The target was a flowering-plant polygalacturonase: MLLNILAFFWVLISLNLRPGKKRHHNIFPILFLCADSSTNVCIEDVYIESGDDLVAVKSGWDQYGIKMAQPSSNIIVRGVSGTTPTCSGVGIGSEMSGGIFNVTIEDLNVWDSAAGVRIKTDKGRGGYIANITVRHIVMERVKIPLRISTGSNDHPDERWDPKAIPIVKGISISDVICSNSTKAPRFQGIEEAPFSGLCMKNINILGLKSSAIWHCEFVSGSAGDVFPAPCPQLQNNISASSCSNI

The starting binder was a 125-residue nanobody: QVQLQESGGGLVQAGGSLRLSCAASGGTFILYNMGWFRQAPGKEREFVAASGPFPDRTYYADSVRGRFTISRDNAKNTVYLEMNSLKPEDTAVYYCAASLRAGSRIRRPEYVDFWGQGTQVTVSS

Predicted structure:
Amino acid sequence: MLLNILAFFWVLISLNLRPGKKRHHNIFPILFLCADSSTNVCIEDVYIESGDDLVAVKSGWDQYGIKMAQPSSNIIVRGVSGTTPTCSGVGIGSEMSGGIFNVTIEDLNVWDSAAGVRIKTDKGRGGYIANITVRHIVMERVKIPLRISTGSNDHPDERWDPKAIPIVKGISISDVICSNSTKAPRFQGIEEAPFSGLCMKNINILGLKSSAIWHCEFVSGSAGDVFPAPCPQLQNNISASSCSNI
Amino acid sequence: QVQLQESGGGLVQAGGSLRLSCAASGGTFILYNMGWFRQAPGKEREFVAASGPFPDRTYYADSVRGRFTISRDNAKNTVYLEMNSLKPEDTAVYYCAASLRAGSRIRRPEYVDFWGQGTQVTVSS
């Protein structure tokens, strides 16, 4: 176990989670690291083999998260390696109702997984996801490398508010190498409040069929040096783009 | 399993240069941080340099910074060590190393998953 202390208010987590030898070969561990309504957290140098997101960032669920209003913020996730056949290397949300901002994810090695980086939300969540930086991501045999989408329609009870629309903005993803994925990235926002300020730079997703294209709906942003070419909503060559400070 | 094969070692006079190569096979090269360690007689194996798959993710021991340059060719599954201004204290067996751990932890030999056989570098005065 290795700990790096960055500041007085930082919580440092370093963990190596592997399935041990088991008496039964069909054990799928559900172990992961979750920063939930947490501030000044550093998760560093972790190795995880899991059936859930390897690292998750959350801040509460629907009306209860909105009322508590306790965000996750100032979070660094650095040096995550592992595999999750059914889930993601790093997941943000879908329980983001208290807000999530100022999250940095870097140096991620993910293989044999359903997704590399996934940001998830839906109507009813309220809250916000803002100022997310992701860079230096390597993926092999990941089904959907990058996913920013709705579709999280589970709720704690029947009293959730469908008018509580989340705000998602200011997400930068850069320096990605991915090979042998089966699908292109999927970015699916919300018509009432589209996801905005998405920045994609230096992304190479190799080995896709020529017919595999980015899925984009209700999103806007810019891109540079991205292969295969992203959807038109992300192809912005204007100098005053959300990518201008990368 | 990943297999690592070093080449390029030899005898050189102080102030000279050598280029080491390490070819990797048996795995997915871009998933690994690649590096070089060295071991002089009677000493523990020590870190020299490492490179992730991105050009800006390189790391050097203080004793070689400015004199050695690590690089890699992801298309050829090969990592290189350009050694310039060689000194007698650079004399050692040089080992190629590979680690699945993201980031800089490859600096520590306990995080290395695969080692090469080693190649001798001898710097004469």

The site lay across several target strands and their adjoining loops. The binder's CDR1 and CDR2 covered a largely hydrophobic patch around target Trp111, Val138 and Ile177, with salt bridges to target Arg135 and Asp107 at its edge. CDR3 reached toward target Ser81, Tyr47 and Asp45.

Numbering is sequential along each chain and follows no antibody scheme. Every structure and binding outcome here was computed, not measured. Each variant was built from, and compared with, the best design up to that point, called the reference.

## Variant 1: positions 105 and 112

The edits put glycine in place of Arg105, which formed a salt bridge with target Asp45, and isoleucine in place of Val112, which had no lasting target contact. Predicted affinity rose, and this variant became the reference.

Gly105 only grazed Asp45, which now hydrogen-bonded to binder Ser104, while Ile112 stayed off the interface. Glycine may have let the loop settle differently, but neither edit was tested alone.

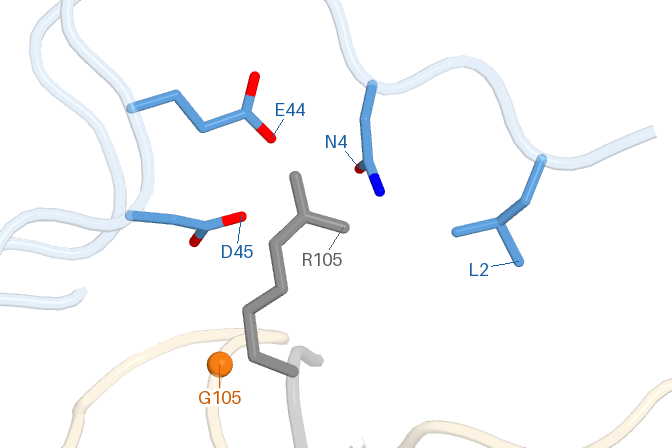
Glycine in place of Arg105 near target Glu44 and Asp45, with the old residue gray, the new one orange and the target blue. Only one of the repeated predictions is pictured each time, with dashes for its possible hydrogen bonds; the text goes by what most predictions agree on, which may be fewer bonds.

## Variant 2: positions 102 and 104

Asparagine went in place of Ala102, which lay against target Gly79, Asp107, Leu108 and Asn109, and lysine in place of Ser104, the partner of target Asp45. Once these edits were made, the modelled interaction was undermined, and neither was kept.

Asn102 gained a hydrogen bond to the Asp107 backbone but lost Leu108, and Lys104 formed a salt bridge with target Glu44. The new polar contacts may not have repaid the cost of shedding water.

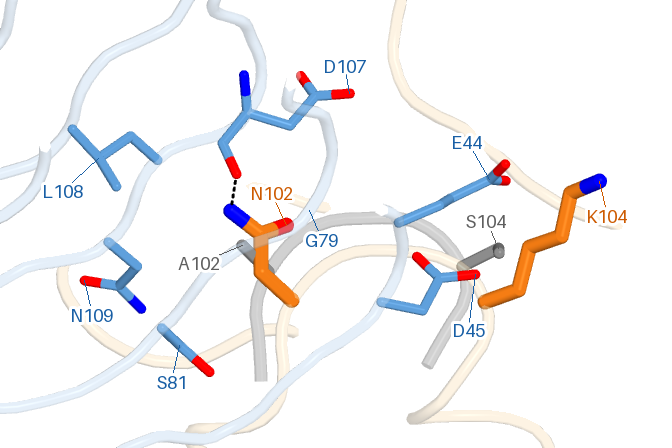
Asparagine in place of Ala102 and lysine in place of Ser104, with target Glu44, Asp45 and Asp107.

## Variant 3: position 54

Isoleucine went in place of Phe54, whose ring spanned two target stretches, His136 to Val138 and Asp175 to Ile177. The edit was predicted to be detrimental to binding and was dropped.

Ile54 reached neither Ile137 nor Val176 of the target, suggesting that a smaller, branched side chain could not cover the same surface as the flat ring.

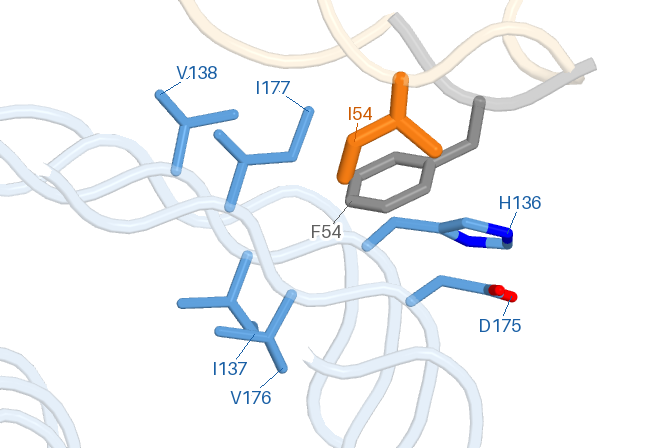
Isoleucine in place of Phe54, with target His136 to Val138 and Asp175 to Ile177.

## Variant 4: position 53

This variant had tryptophan in place of Pro53, which touched target Val138. Compared with the reference, it produced tighter predicted binding and was carried forward.

Trp53 rested on target Ile177, and binder Leu31 gained contact with target Val138 and Met139, although binder Phe54 lost target Ile137. The large indole probably helped the loops cover the hydrophobic patch more fully.

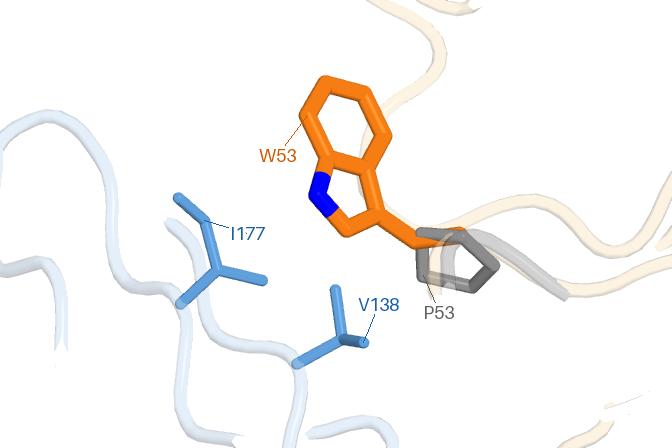
Tryptophan in place of Pro53, with target Val138 and Ile177.

## Variant 5: positions 56, 100 and 104

The edits were glutamate in place of Asp56, isoleucine in place of Leu100 and valine in place of Ser104. On the target, Asp56 bonded to Arg135 and His136, Leu100 met Ser81, Asn109 and Trp111, and Ser104 brushed Glu44. This binder was predicted to stick far worse than the reference and was discarded.

The pose shifted and Glu56 held no stable contact. Ile100 kept the leucine's partners and added target Tyr47, while Val104 remained peripheral. Losing the Asp56 bonds was a plausible cause, though this variant did not isolate it.

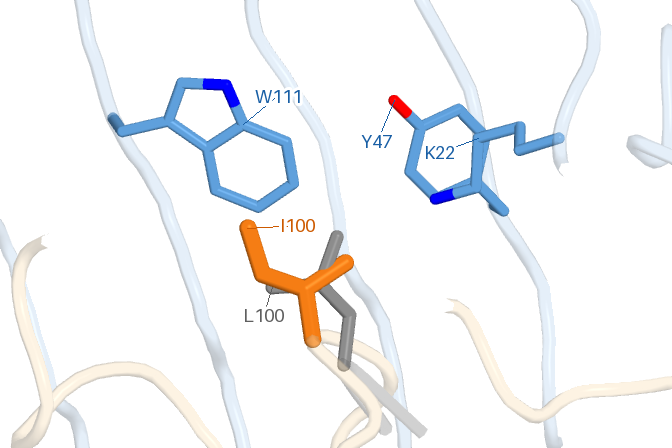
Isoleucine in place of Leu100 near target Tyr47 and Trp111, with the old binder laid onto the new pose.

## Variant 6: position 30

Valine went in place of Ile30, which leaned on target Val138 and Ile177. Predicted affinity stayed about level, and the reference was unchanged.

Val30 kept Ile177 but not Val138. That loss may have mattered little because other binder residues also covered Val138.

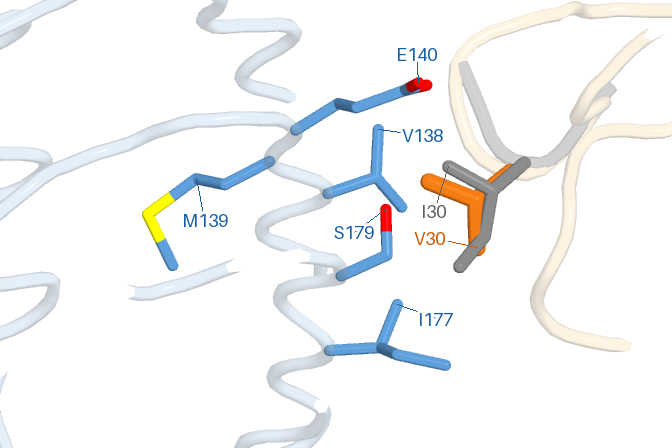
Valine in place of Ile30, with target Val138, Glu140 and Ile177.

## Variant 7: positions 54, 108 and 111

The edits put tryptophan in place of Phe54 on the hydrophobic patch, glutamate in place of Arg108 and arginine in place of Tyr111. Neither of those CDR3 residues had engaged the target consistently. With these edits made, the computed interaction was severely undermined, and none was kept.

Trp54 lost target Val138, and Arg111 formed a salt bridge with target Asp45. The larger ring may have fitted poorly, but the charge changes could also have contributed.

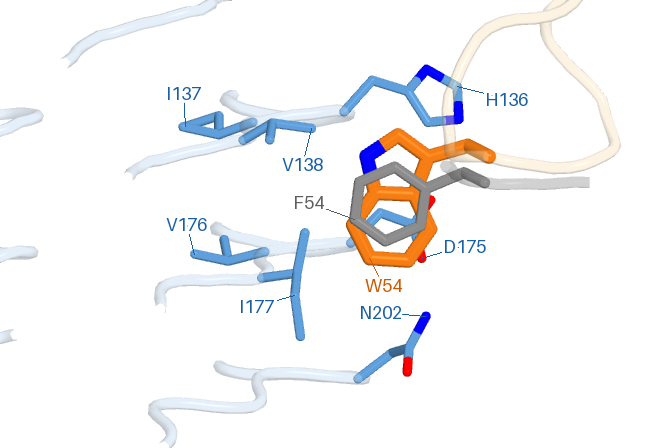
Tryptophan in place of Phe54, with target His136, Val138 and Ile177.

## Variant 8: positions 30, 31 and 100

This variant combined valine in place of Ile30, isoleucine in place of Leu31 and asparagine in place of Leu100. On the target, Ile30 touched Val138 and Ile177, Leu31 met Asn109, Trp111 and Val138 to Glu140, and Leu100 met Ser81, Asn109 and Trp111. Together the edits were predicted to benefit binding, and all three entered the reference.

Val30 and Ile31 both gained backbone hydrogen bonds to target Glu140, while Asn100 lost the bond to Ser81. Better seating of CDR1 may explain the gain. Val30 alone had been neutral, so at least one other edit seemed necessary.

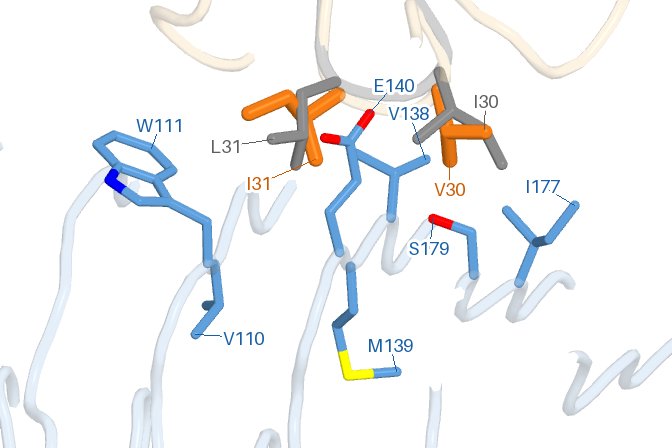
Isoleucine in place of Leu31 and valine in place of Ile30, with target Trp111, Glu140 and Ile177.

## Variant 9: position 56

The sole edit was glutamate in place of Asp56, which bonded to target Arg135 and His136 despite the like charge of target Asp175 nearby. It produced far looser predicted binding than the reference and was dropped.

As in variant 5, the pose moved and Glu56 found no steady partner. Since the charge was unchanged, the extra methylene probably pushed the carboxylate out of position.

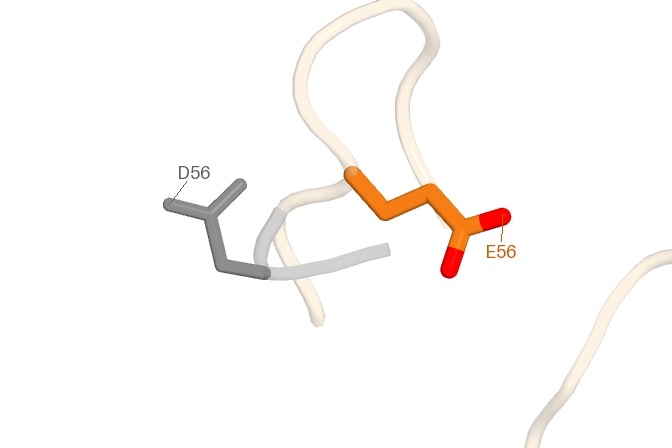
Glutamate in place of Asp56, with the old binder laid onto the new pose.

## Variant 10: positions 30 and 54

Proline went in place of Val30, whose backbone bonded to target Glu140, and tyrosine in place of Phe54, which covered target His136, Val138 and Asp175 to Ile177. The resulting binder was expected to stick far worse, so the reference stood.

Pro30 lost Glu140, perhaps because proline has no backbone amide hydrogen to donate. Tyr54 bonded to the Asp175 backbone but left Val138, Val176 and Ile177. Either edit could have been costly.

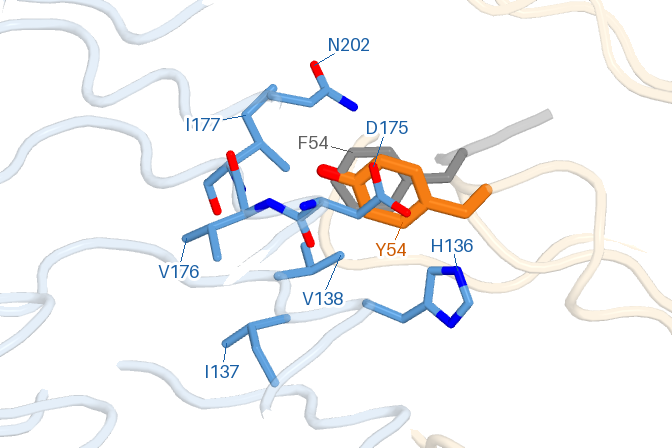
Tyrosine in place of Phe54, with target His136, Val138 and Asp175.

## Variant 11: position 101

Isoleucine went in place of Arg101, which lay against target Tyr47. Computed affinity stayed roughly level, and arginine was retained.

Ile101 also touched Tyr47, suggesting that this contact depended on nonpolar surface more than on charge.

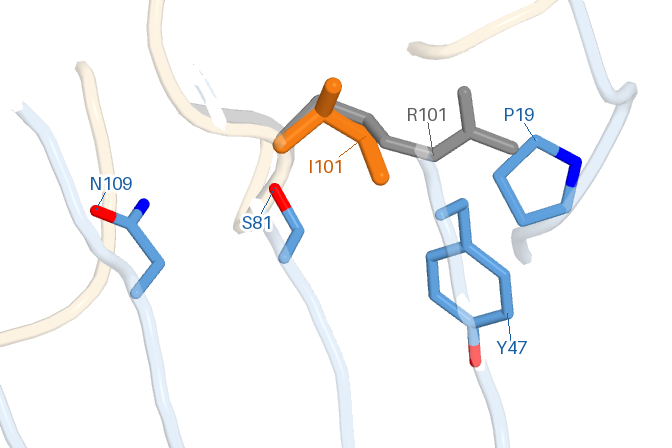
Isoleucine in place of Arg101 near target Pro19 and Tyr47, with the old binder laid onto the new pose.

## Variant 12: positions 54 and 101

The edits were leucine in place of Phe54, on the hydrophobic patch, and tryptophan in place of Arg101, beside target Tyr47. Once they were made, the predicted interaction was greatly weakened, and both were dropped.

The binder could not be placed reliably, so contacts offered no explanation.

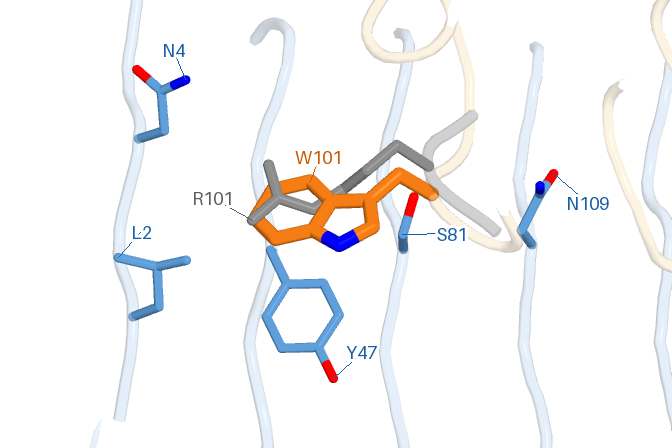
Tryptophan in place of Arg101 near target Tyr47 and Ser81, with the variant laid onto the earlier pose.

## Variant 13: positions 54 and 103

Proline went in place of Phe54, on the same patch, and aspartate in place of Gly103, which skimmed target Asp107. The pair was predicted to be highly detrimental and was not kept.

No trustworthy pose emerged. Loss of the aromatic ring and repulsion from Asp107 were both possible causes, but remained conjecture.

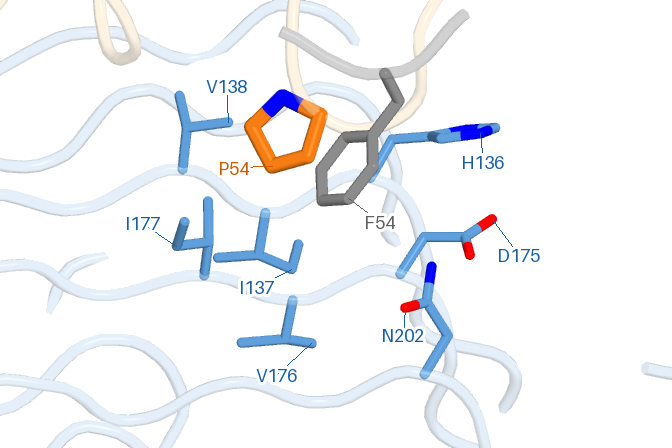
Proline in place of Phe54 near target His136, Val138 and Ile177, with the variant laid onto the earlier pose.

## Variant 14: positions 54 and 104

This variant had leucine in place of Phe54, again on the patch, and asparagine in place of Ser104, which scarcely met target Asp45. It produced much looser modelled binding than the reference and was discarded.

Leu54 lost target Val176, while Asn104 stayed marginal. The missing ring was the likelier cause, though so small a change in contacts did not explain the size of the drop.

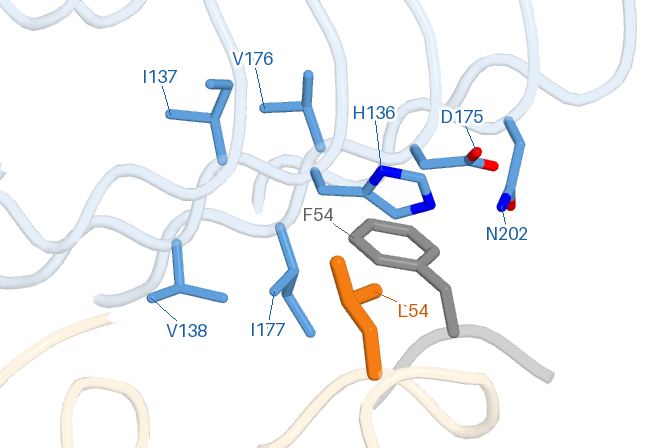
Leucine in place of Phe54, with target Val138, Val176 and Ile177.

## Variant 15: position 102

Leucine went in place of Ala102, which nestled against target Gly79, Asp107 and Asn109 and made a backbone hydrogen bond to target Ser81. This binder was predicted to stick worse than the reference, so alanine stayed.

Leu102 added contact with target Leu108 but lost the Ser81 bond. Its bulk probably held the binder's backbone away from the target strand.

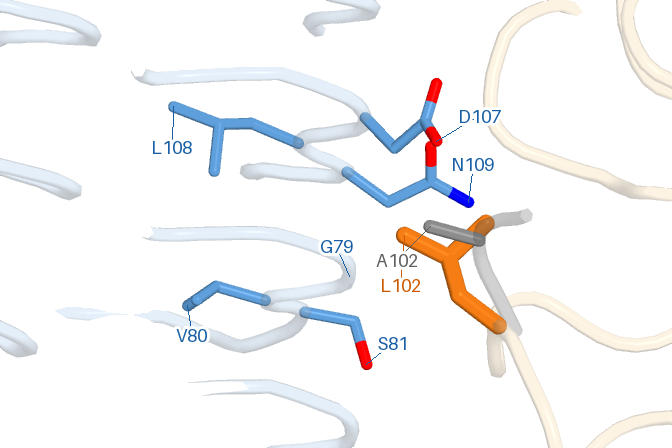
Leucine in place of Ala102, with target Gly79, Ser81 and Leu108.

## Variant 16: position 54

The only edit was tyrosine in place of Phe54, which touched target His136, Val138 and Asp175 to Ile177. Predicted affinity fell, and phenylalanine was retained.

Tyr54 hydrogen-bonded to the backbone of target Val176 and Ile177 but no longer packed against Val176. Burying the hydroxyl may have cost more than those bonds returned. The steeper fall in variant 10 suggested that Pro30 had added harm there.

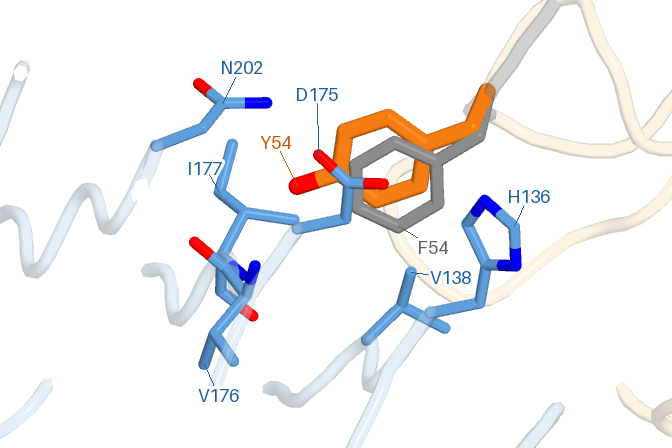
Tyrosine in place of Phe54 near target Val176 and Ile177, with the old binder laid onto the new pose.

## The best design

Variant 8 was best overall, with far better predicted binding than the start and a confidently modelled interface. It carried Val30, Ile31, Trp53, Asn100, Gly105 and Ile112.

Its sequence was: QVQLQESGGGLVQAGGSLRLSCAASGGTFVIYNMGWFRQAPGKEREFVAASGWFPDRTYYADSVRGRFTISRDNAKNTVYLEMNSLKPEDTAVYYCAASNRAGSGIRRPEYIDFWGQGTQVTVSS

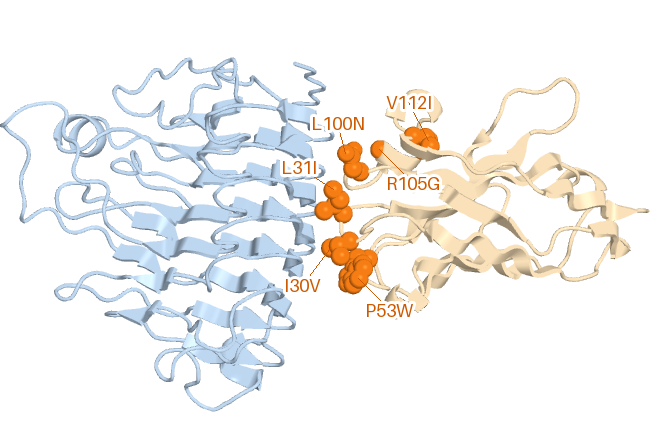
The final complex, with the target pale blue, the binder pale orange and side chains that differ from the start as orange spheres.

## What the target wanted

The predictions favored hydrophobic cover over target Val138 and Ile177, centered on binder Phe54 and extended by Trp53, the only edit that helped on its own. Every variant that replaced Phe54 fared worse, even with another aromatic ring. Beside it, they favored the short carboxylate of binder Asp56 against target Arg135 and His136. Binder Arg57 paired with target Asp107 but was never varied.

In CDR1, the favored design had Val30 and Ile31 bonding through their backbones to target Glu140, a gain seen only together with binder Asn100 against target Trp111. In CDR3, a small alanine suited position 102, position 101 accepted arginine or isoleucine, and Gly105 and Ile112 helped as a pair.

The predictions argued against lengthening Asp56, enlarging Ala102, replacing Phe54 and probably placing proline at position 30. New hydrogen bonds or salt bridges did not rescue variants that disturbed these positions.